The starting design is a 63-residue minibinder whose two helices lie across the strands and neighbouring loops of a bacterial type II toxin-antitoxin system toxin of the RelE/ParE family. All structures and outcomes here are computational predictions, and none has been tested by experiment.

Target sequence: MPWSIVEHRSFKRSYKRLSNPAKLATNEAIGKIANNPGIGKTKVGTLTGLSVYKFKFQGQLFLIGYTLDTEVRLVYLEDIGSHQNFYRDLSR

Starting design: NESEEEEKEKKIERLLEEQIEMLQEIDKELKKRGMSEEDRDRIIRRAFRMFMEEIREAIKQLQ

Folding the sequences together gives this model.
Amino acid sequence: MPWSIVEHRSFKRSYKRLSNPAKLATNEAIGKIANNPGIGKTKVGTLTGLSVYKFKFQGQLFLIGYTLDTEVRLVYLEDIGSHQNFYRDLSR
Amino acid sequence: NESEEEEKEKKIERLLEEQIEMLQEIDKELKKRGMSEEDRDRIIRRAFRMFMEEIREAIKQLQ
């Protein structure tokens, strides 16, 4: 049974900027995460438990950052971007 | 610089507002499931702690 998705505003902003083909590839990746959130790599050494799922689209590597609540089976989508521009920047 | 510090403070406030919005969205999902106020509060507090830690990490990277 798939997990439910809740999107952070930062994810929504980054998603809007994607081309339509990249949006479609991202939707497929979101579906995979919802079916098995364990496919992402958990970032080591923090208390947040941030997971990152990587996928290729048109020869470019994209990253989806998310966290989980396993008790209630929720995925918190936090950001999406290319490898070069993925990490959140407060200067924005 | 005072102007630069002021801009950082405004951006942090905006980030905090977005976290509050996120918690409200989470609560909507929990309400749709029919969860009690007590259970929703516990889940929301857990999410809040996690998001605040993420903000602390992001602030460290500004310095």
């Amino acid at each position: 049974m798939p997990w439910s998705i809740v999107e952070h505003r930062s994810f929504k902003r980054s998603y809007k900027r994607l081309s339509n083909p990249a949006k479609l590839a991202t939707n497929e990746a979101i579906g995979k995460i919802a079916n098995n959130p364990g496919i992402g790599k958990t970032k080591v050494g923090t208390l947040t438990g941030l997971s990152v799922y990587k996928f290729k689209f048109q020869g470019q590597l994209f990253l989806i950052g998310y966290t989980l609540d396993t008790e209630v089976r929720l995925v918190y989508l936090e950001d999406i971007g290319s490898h070069q521009n993925f990490y959140r920047d407060l200067s924005r | 610089n005072e102007s630069e510090e002021e801009e950082k403070e405004k951006k942090i406030e905006r980030l905090l507002e977005e976290q509050i919005e996120m918690l409200q969205e989470i609560d909507k999902e929990l309400k749709k499931r029919g969860m009690s106020e007590e259970d929703r509060d516990r889940i929301i507090r857990r999410a809040f702690r996690m998001f605040m830690e993420e903000i602390r990490e992001a602030i460290k990277q500004l310095q």

Binder Met22, Ile26, Met50 and Phe51 form a hydrophobic cluster around target Tyr76, with the first two also covering target Val6. On one flank, binder Arg33 hydrogen bonds to target Ser4 and the Val72 backbone, while binder Arg42 and Arg46 meet the acidic patch of target Asp69 and Glu71. On the other, binder Glu18 and Glu21 pair with target Arg13 and Arg9. Each variant is compared with the parent sequence, the best design up to that point, and all substitutions are in the binder.

Computed against the parent sequence, Arg14Glu/Arg46Leu is strongly negative for binding. No reliable complex emerges. Binder Arg14 only grazes target Arg92, whereas binder Arg46 forms salt bridges with target Asp69 and Glu71. Leucine cannot pair with these carboxylates, which makes it the likelier cause, although the two substitutions are not separated.

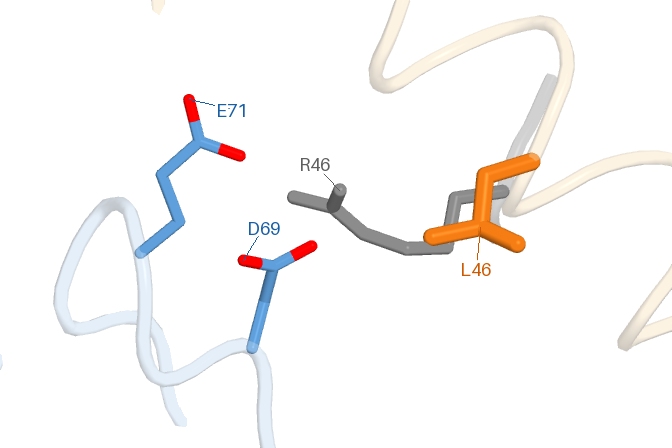
Arg46Leu laid onto the parent pose, with the old side chain gray, the new one orange, and target Asp69 and Glu71 blue. Each close-up shows one of several predicted models, with close polar atoms joined by dashes; the discussion ignores those that don't recur across predictions.

Introducing Glu29Gln/Leu62Gln into the binder sharply decreases its predicted affinity for the target. In the parent, binder Glu29 hydrogen bonds to target Ser4 and binder Leu62 rests against target Leu90. Glutamine can still hydrogen bond but is a poor partner for leucine, so lost hydrophobic contact may contribute. The variant's placement is too uncertain to confirm this.

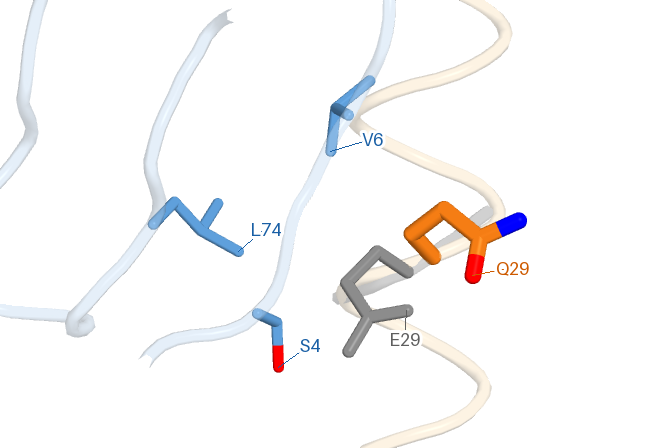
Glu29Gln overlaid on the parent pose near target Ser4, Val6 and Leu74.

With Glu29Val/Arg33Met, predicted binding weakens greatly. The new valine contacts target Val6 and the methionine keeps contact with target Leu74, but the hydrogen bonds to target Ser4 and the Val72 backbone disappear. The binder shifts, and its Glu54 leaves target Thr48. Nonpolar contact apparently cannot replace the directional bonds that position this flank.

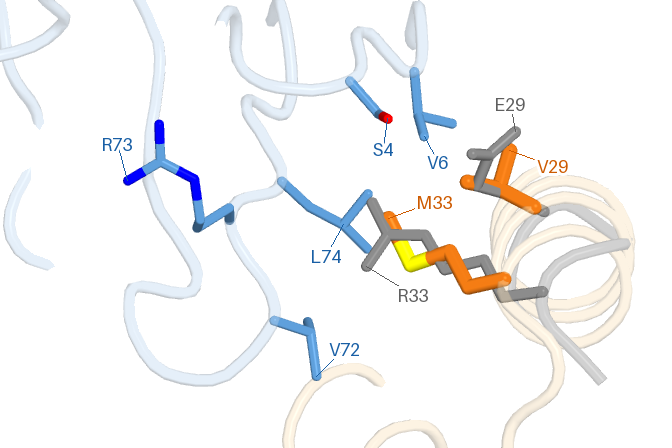
Arg33Met and Glu29Val beside target Ser4, Val6, Val72 and Leu74.

Relative to the parent sequence, Glu21Asp/Ile43Asn is computed to be highly unfavorable for binding. The binder finds no dependable position. Aspartate shortens the side chain that reaches target Arg9, and asparagine puts a polar amide where isoleucine covers target Val72. Burying that amide against a hydrocarbon side chain is plausibly costly.

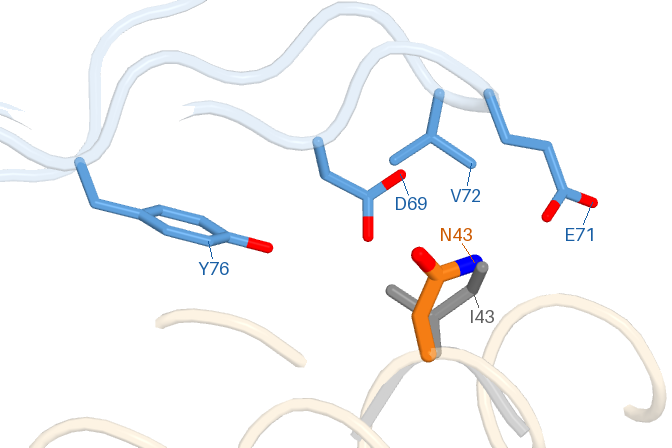
Ile43Asn superimposed on the parent pose among target Asp69, Glu71, Val72 and Tyr76.

Introducing Leu15Tyr/Ala58Leu/Ile59Thr lowers the binder's expected affinity. In the parent, binder Leu15 and Ala58 sit against target Leu90, and binder Ile59 brushes it. None of the replacements holds a steady target contact, suggesting that the larger side chains at 15 and 58 fit this small hydrophobic patch poorly.

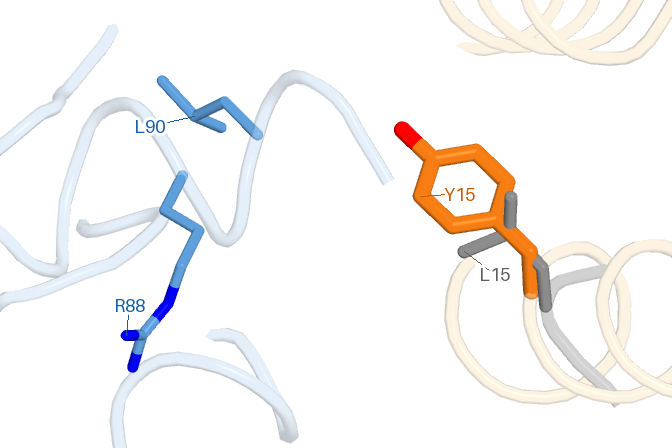
Leu15Tyr with target Arg88 and Leu90.

With Lys11Tyr/Leu30Ile/Ile59Met, modelled binding falls steeply. The parent contacts are modest: binder Lys11 and Ile59 skim target Leu90, and binder Leu30 touches target Val72. The variant yields no trustworthy bound structure, and these contacts do not explain so large a loss.

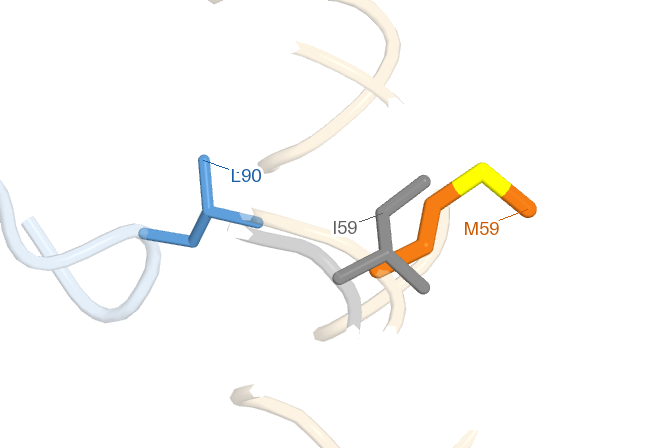
Ile59Met placed on the parent pose next to target Leu90.

Met22Val/Arg46Asn, computed against the parent sequence, is markedly negative for binding. No clear binding mode remains. Binder Met22 spans target Val6, Glu7, His8 and Tyr76, a reach that the short, branched valine probably lacks. Asparagine also removes the charge facing target Asp69 and Glu71, so either substitution could be responsible.

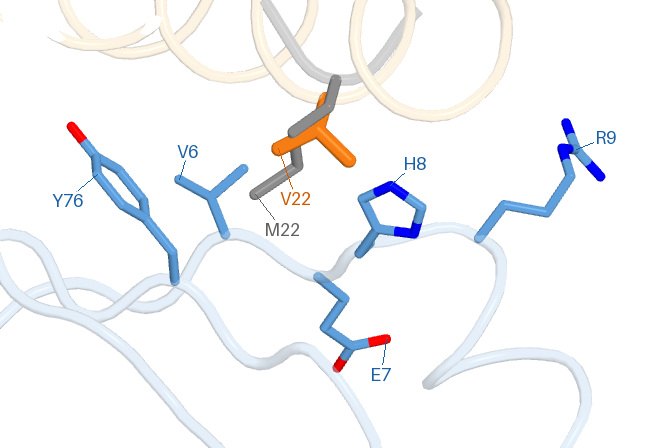
Met22Val overlaid on the parent pose against target Val6, Glu7, His8 and Tyr76.

Introducing Arg33Asn/Ala47Gly/Glu54Tyr greatly reduces predicted affinity. The complex is poorly defined. Asparagine is probably too short to reproduce the bonds from binder Arg33 to target Ser4 and Val72, and glycine tends to destabilize helices. Tyrosine removes a negative charge near target Glu78 but adds bulk beside target Thr48, and its own effect cannot be separated.

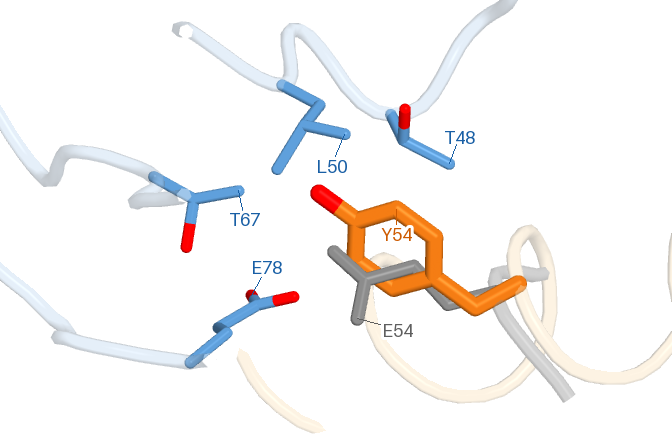
Glu54Tyr laid onto the parent pose near target Thr48, Thr67 and Glu78.

With Leu15Ser/Glu21Gly/Phe51Thr, binding is predicted to be far weaker. The binder has no settled placement. The three parent side chains contact target Leu90, Arg9 and Tyr76, respectively. Each replacement is smaller and less suited to a helix, so both interface coverage and helix stability may suffer.

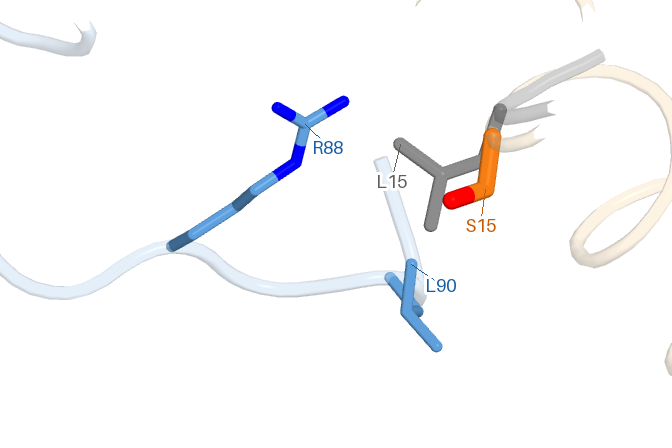
Leu15Ser superimposed on the parent pose beside target Arg88 and Leu90.

Computed against the parent sequence, Glu18Asp/Ile43Val is positive for binding. Binder Asp18 keeps the salt bridge to target Arg13 and the contact with Arg9, and adds contact with target His8. Binder Val43 still covers target Val72. Elsewhere, binder Glu29 gains contact with target Val6, while binder Gln19 and Leu30 release target His8 and Val72, respectively. Both substitutions shorten a side chain while preserving its chemistry, which may permit a closer fit. The pair is carried forward as the new parent sequence.

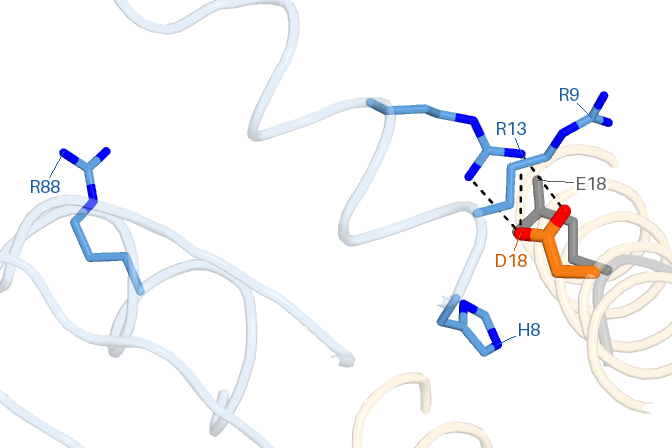
Glu18Asp among target His8, Arg9, Arg13 and Arg88.

Introducing Lys10Leu/Met35Tyr/Ala47Lys sharply lowers computed affinity. Binder position 10 has no steady target contact before or after, and the tyrosine retains methionine's contact with target Val72. Binder Lys47 stays on target Tyr76 and adds a salt bridge to target Glu78, but binder Met50 loses target Thr48 and Tyr76. The lysine may crowd this methionine, one helical turn away.

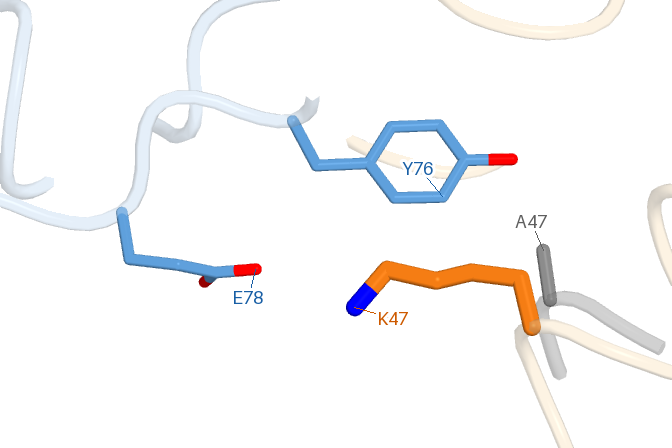
Ala47Lys with target Tyr76 and Glu78.

With Met22Phe/Ala47Lys, modelled binding weakens severely. Phenylalanine touches the same target residues as methionine, and the lysine lies on target Tyr76 without forming a salt bridge. Binder Val43 loses target Val72, and binder Met50 loses target Thr48 and Thr67. The added bulk may lever the second helix away from its contacts.

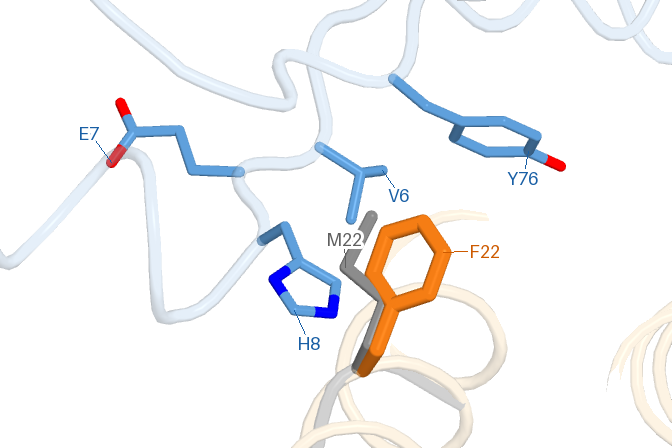
Met22Phe against target Val6, Glu7, His8 and Tyr76.

Compared with the parent sequence, Met22Phe/Met35Tyr/Gln61Glu is computed to be strongly negative for binding. Both aromatic residues keep the contacts of the methionines they replace, and the glutamate only just reaches target Arg92. Binder Asp18 loses contact with target His8. A rigid ring at binder position 22 may fit less well than flexible methionine, but the contact changes are small for such a drop.

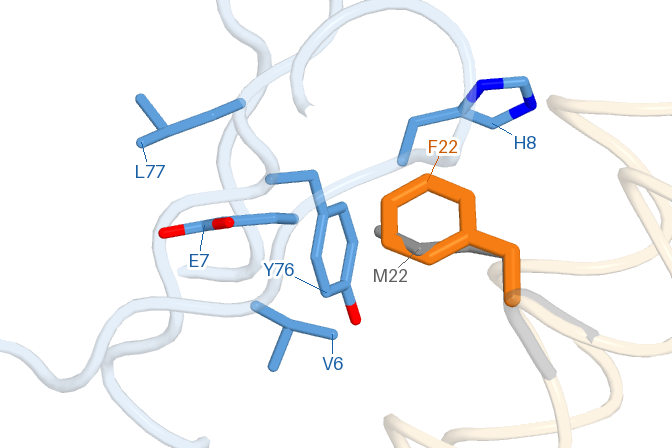
Met22Phe with target Val6, Glu7, His8, Tyr76 and Leu77.

Introducing Asp18Asn/Met22Lys/Ala47Glu greatly decreases expected affinity. No credible bound arrangement is found. Asparagine neutralizes the partner of target Arg13, lysine brings a charge into the hydrophobic contact with target Val6 and Tyr76, and glutamate would sit near the like charge of target Glu78. Any of these could contribute.

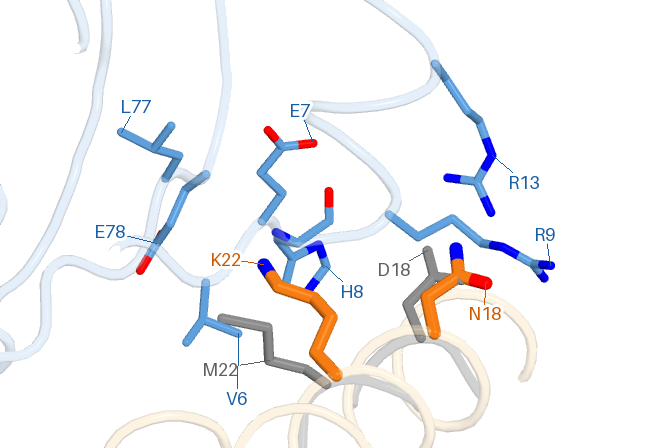
Met22Lys and Asp18Asn laid onto the parent pose near target Val6, Glu7, His8, Arg9 and Arg13.

With Ile26Ser/Glu29Met, predicted binding drops sharply. The binder's position becomes uncertain. In the parent, binder Ile26 covers target Val6 and Tyr76, and a small polar serine would probably leave that surface poorly packed. Methionine also removes the hydrogen bond from binder Glu29 to target Ser4.

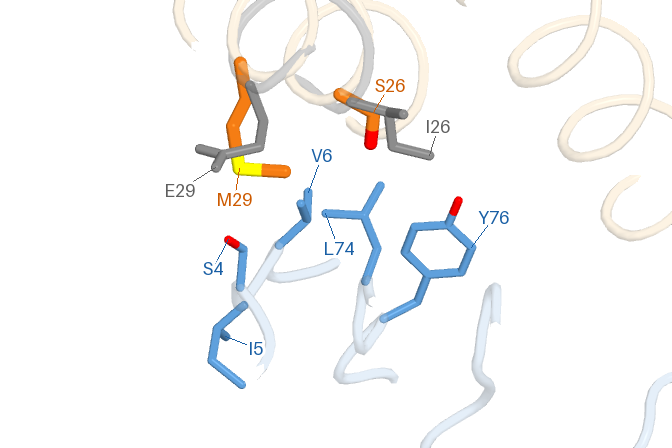
Glu29Met and Ile26Ser overlaid on the parent pose beside target Ser4, Val6, Leu74 and Tyr76.

Computed against the parent sequence, Ile26Val/Val43Thr/Glu54Asp is heavily negative for binding. Binder Val26 keeps target Tyr76 but no longer reaches Val6. Binder Thr43 makes only glancing contact with target Val72, and its neighbour Arg42 loses the salt bridge to target Glu71. Binder Asp54 remains on target Thr48 and near the like charge of Glu78. These conservative substitutions seem to thin the hydrophobic packing without relieving the repulsion.

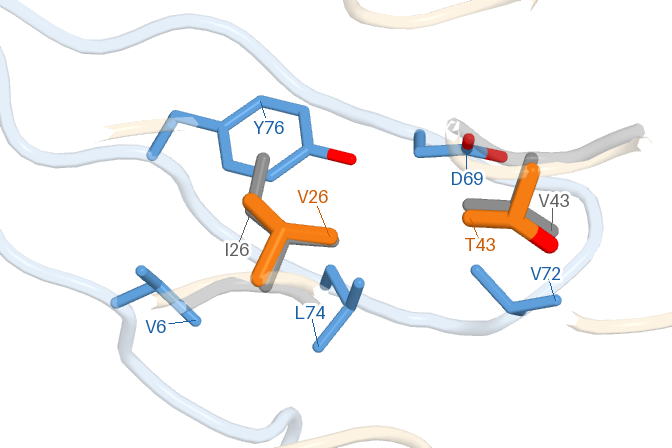
Ile26Val and Val43Thr with target Val6, Asp69, Val72, Leu74 and Tyr76.

Introducing Gln19Asp/Ala47Lys/Met50Ile increases the binder's predicted affinity. Where glutamine has no steady contact, binder Asp19 hydrogen bonds to target His8 and forms a salt bridge with target Arg88. Binder Lys47 lies along target Tyr76, hydrogen bonds to Thr67 and pairs with Glu78. Binder Ile50 keeps target Thr48 but gives up Thr67 and Tyr76. Binder Phe51 moves from target Tyr76 to His8, binder Ile12 and Leu15 gain target Leu90 and Arg88, respectively, and binder Glu29 releases target Ser4.

Both earlier variants containing Ala47Lys retain binder Met50, so the shorter isoleucine may make room for the lysine. They also carry other substitutions, however, and the new aspartate could account for much of the gain. All three substitutions enter the parent sequence.

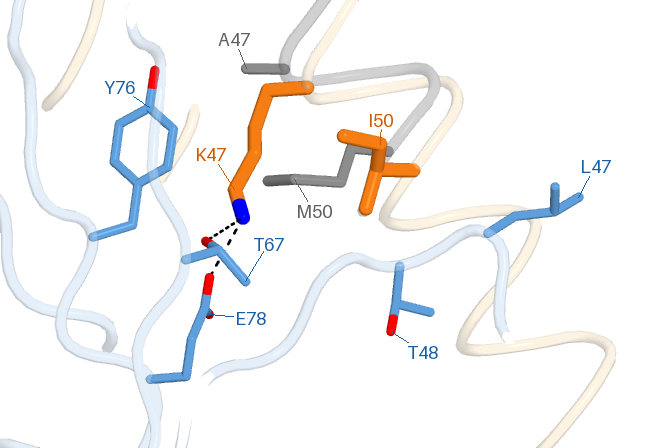
Met50Ile and Ala47Lys among target Leu47, Thr48, Thr67, Tyr76 and Glu78.

With Met22Phe/Arg33Leu, computed binding weakens greatly. Phenylalanine again keeps methionine's partners, but binder Phe51 loses target His8, and binder Ile12 and Glu53 lose target Leu90 and Leu47. The new leucine only brushes target Ser4 and Leu74 and cannot make arginine's hydrogen bonds. Central crowding and the loss of a polar anchor are both plausible causes.

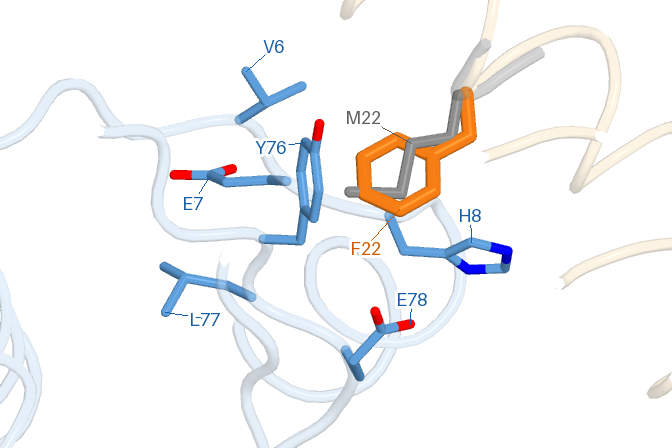
Met22Phe beside target Val6, Glu7, His8, Tyr76 and Glu78.

The best design overall is Glu18Asp/Gln19Asp/Ile43Val/Ala47Lys/Met50Ile. It is predicted to bind better than the starting design, and its interface is modelled with confidence.

Final design: NESEEEEKEKKIERLLEDDIEMLQEIDKELKKRGMSEEDRDRVIRRKFRIFMEEIREAIKQLQ

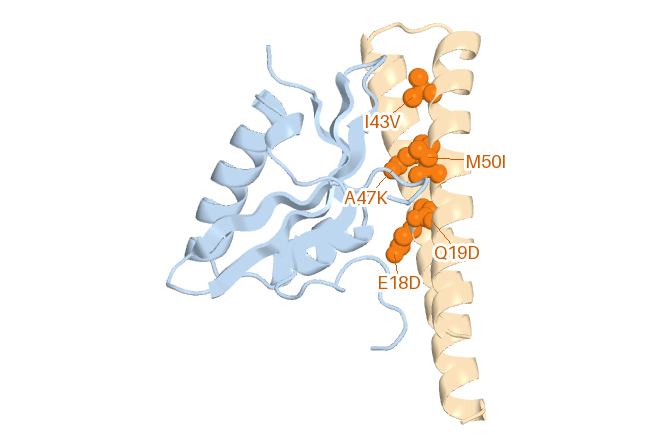
The whole final complex, with the target pale blue, the binder pale orange and the side chains that differ from the start as orange spheres.

The predictions favor a closely fitted hydrophobic centre, with flexible methionine at binder position 22 and isoleucine at 26 over target Val6 and Tyr76. They also favor a compact nonpolar residue at binder position 43 against target Val72, and nonpolar side chains at binder positions 12, 58 and 62 around target Leu90.

Around this centre, the favored charges complement the target. Aspartates at binder positions 18 and 19 meet target Arg13, His8 and Arg88, and binder Glu54 also pairs with Arg88 in the final complex. Binder Arg42 and Arg46 face target Asp69 and Glu71, while binder Arg33 bonds to target Ser4 and the Val72 backbone. Lysine at binder position 47 can reach target Glu78, but appears in an improved design only alongside binder Asp19 and Ile50.

The predictions disfavor variants that place an aromatic, short or charged residue at binder position 22, shrink 26, make 43 polar, or remove the arginine at 33 or 46. Because every variant combines substitutions, these preferences are inferences. Together they suggest that a new salt bridge is most likely to help when the neighbouring side chains can accommodate it.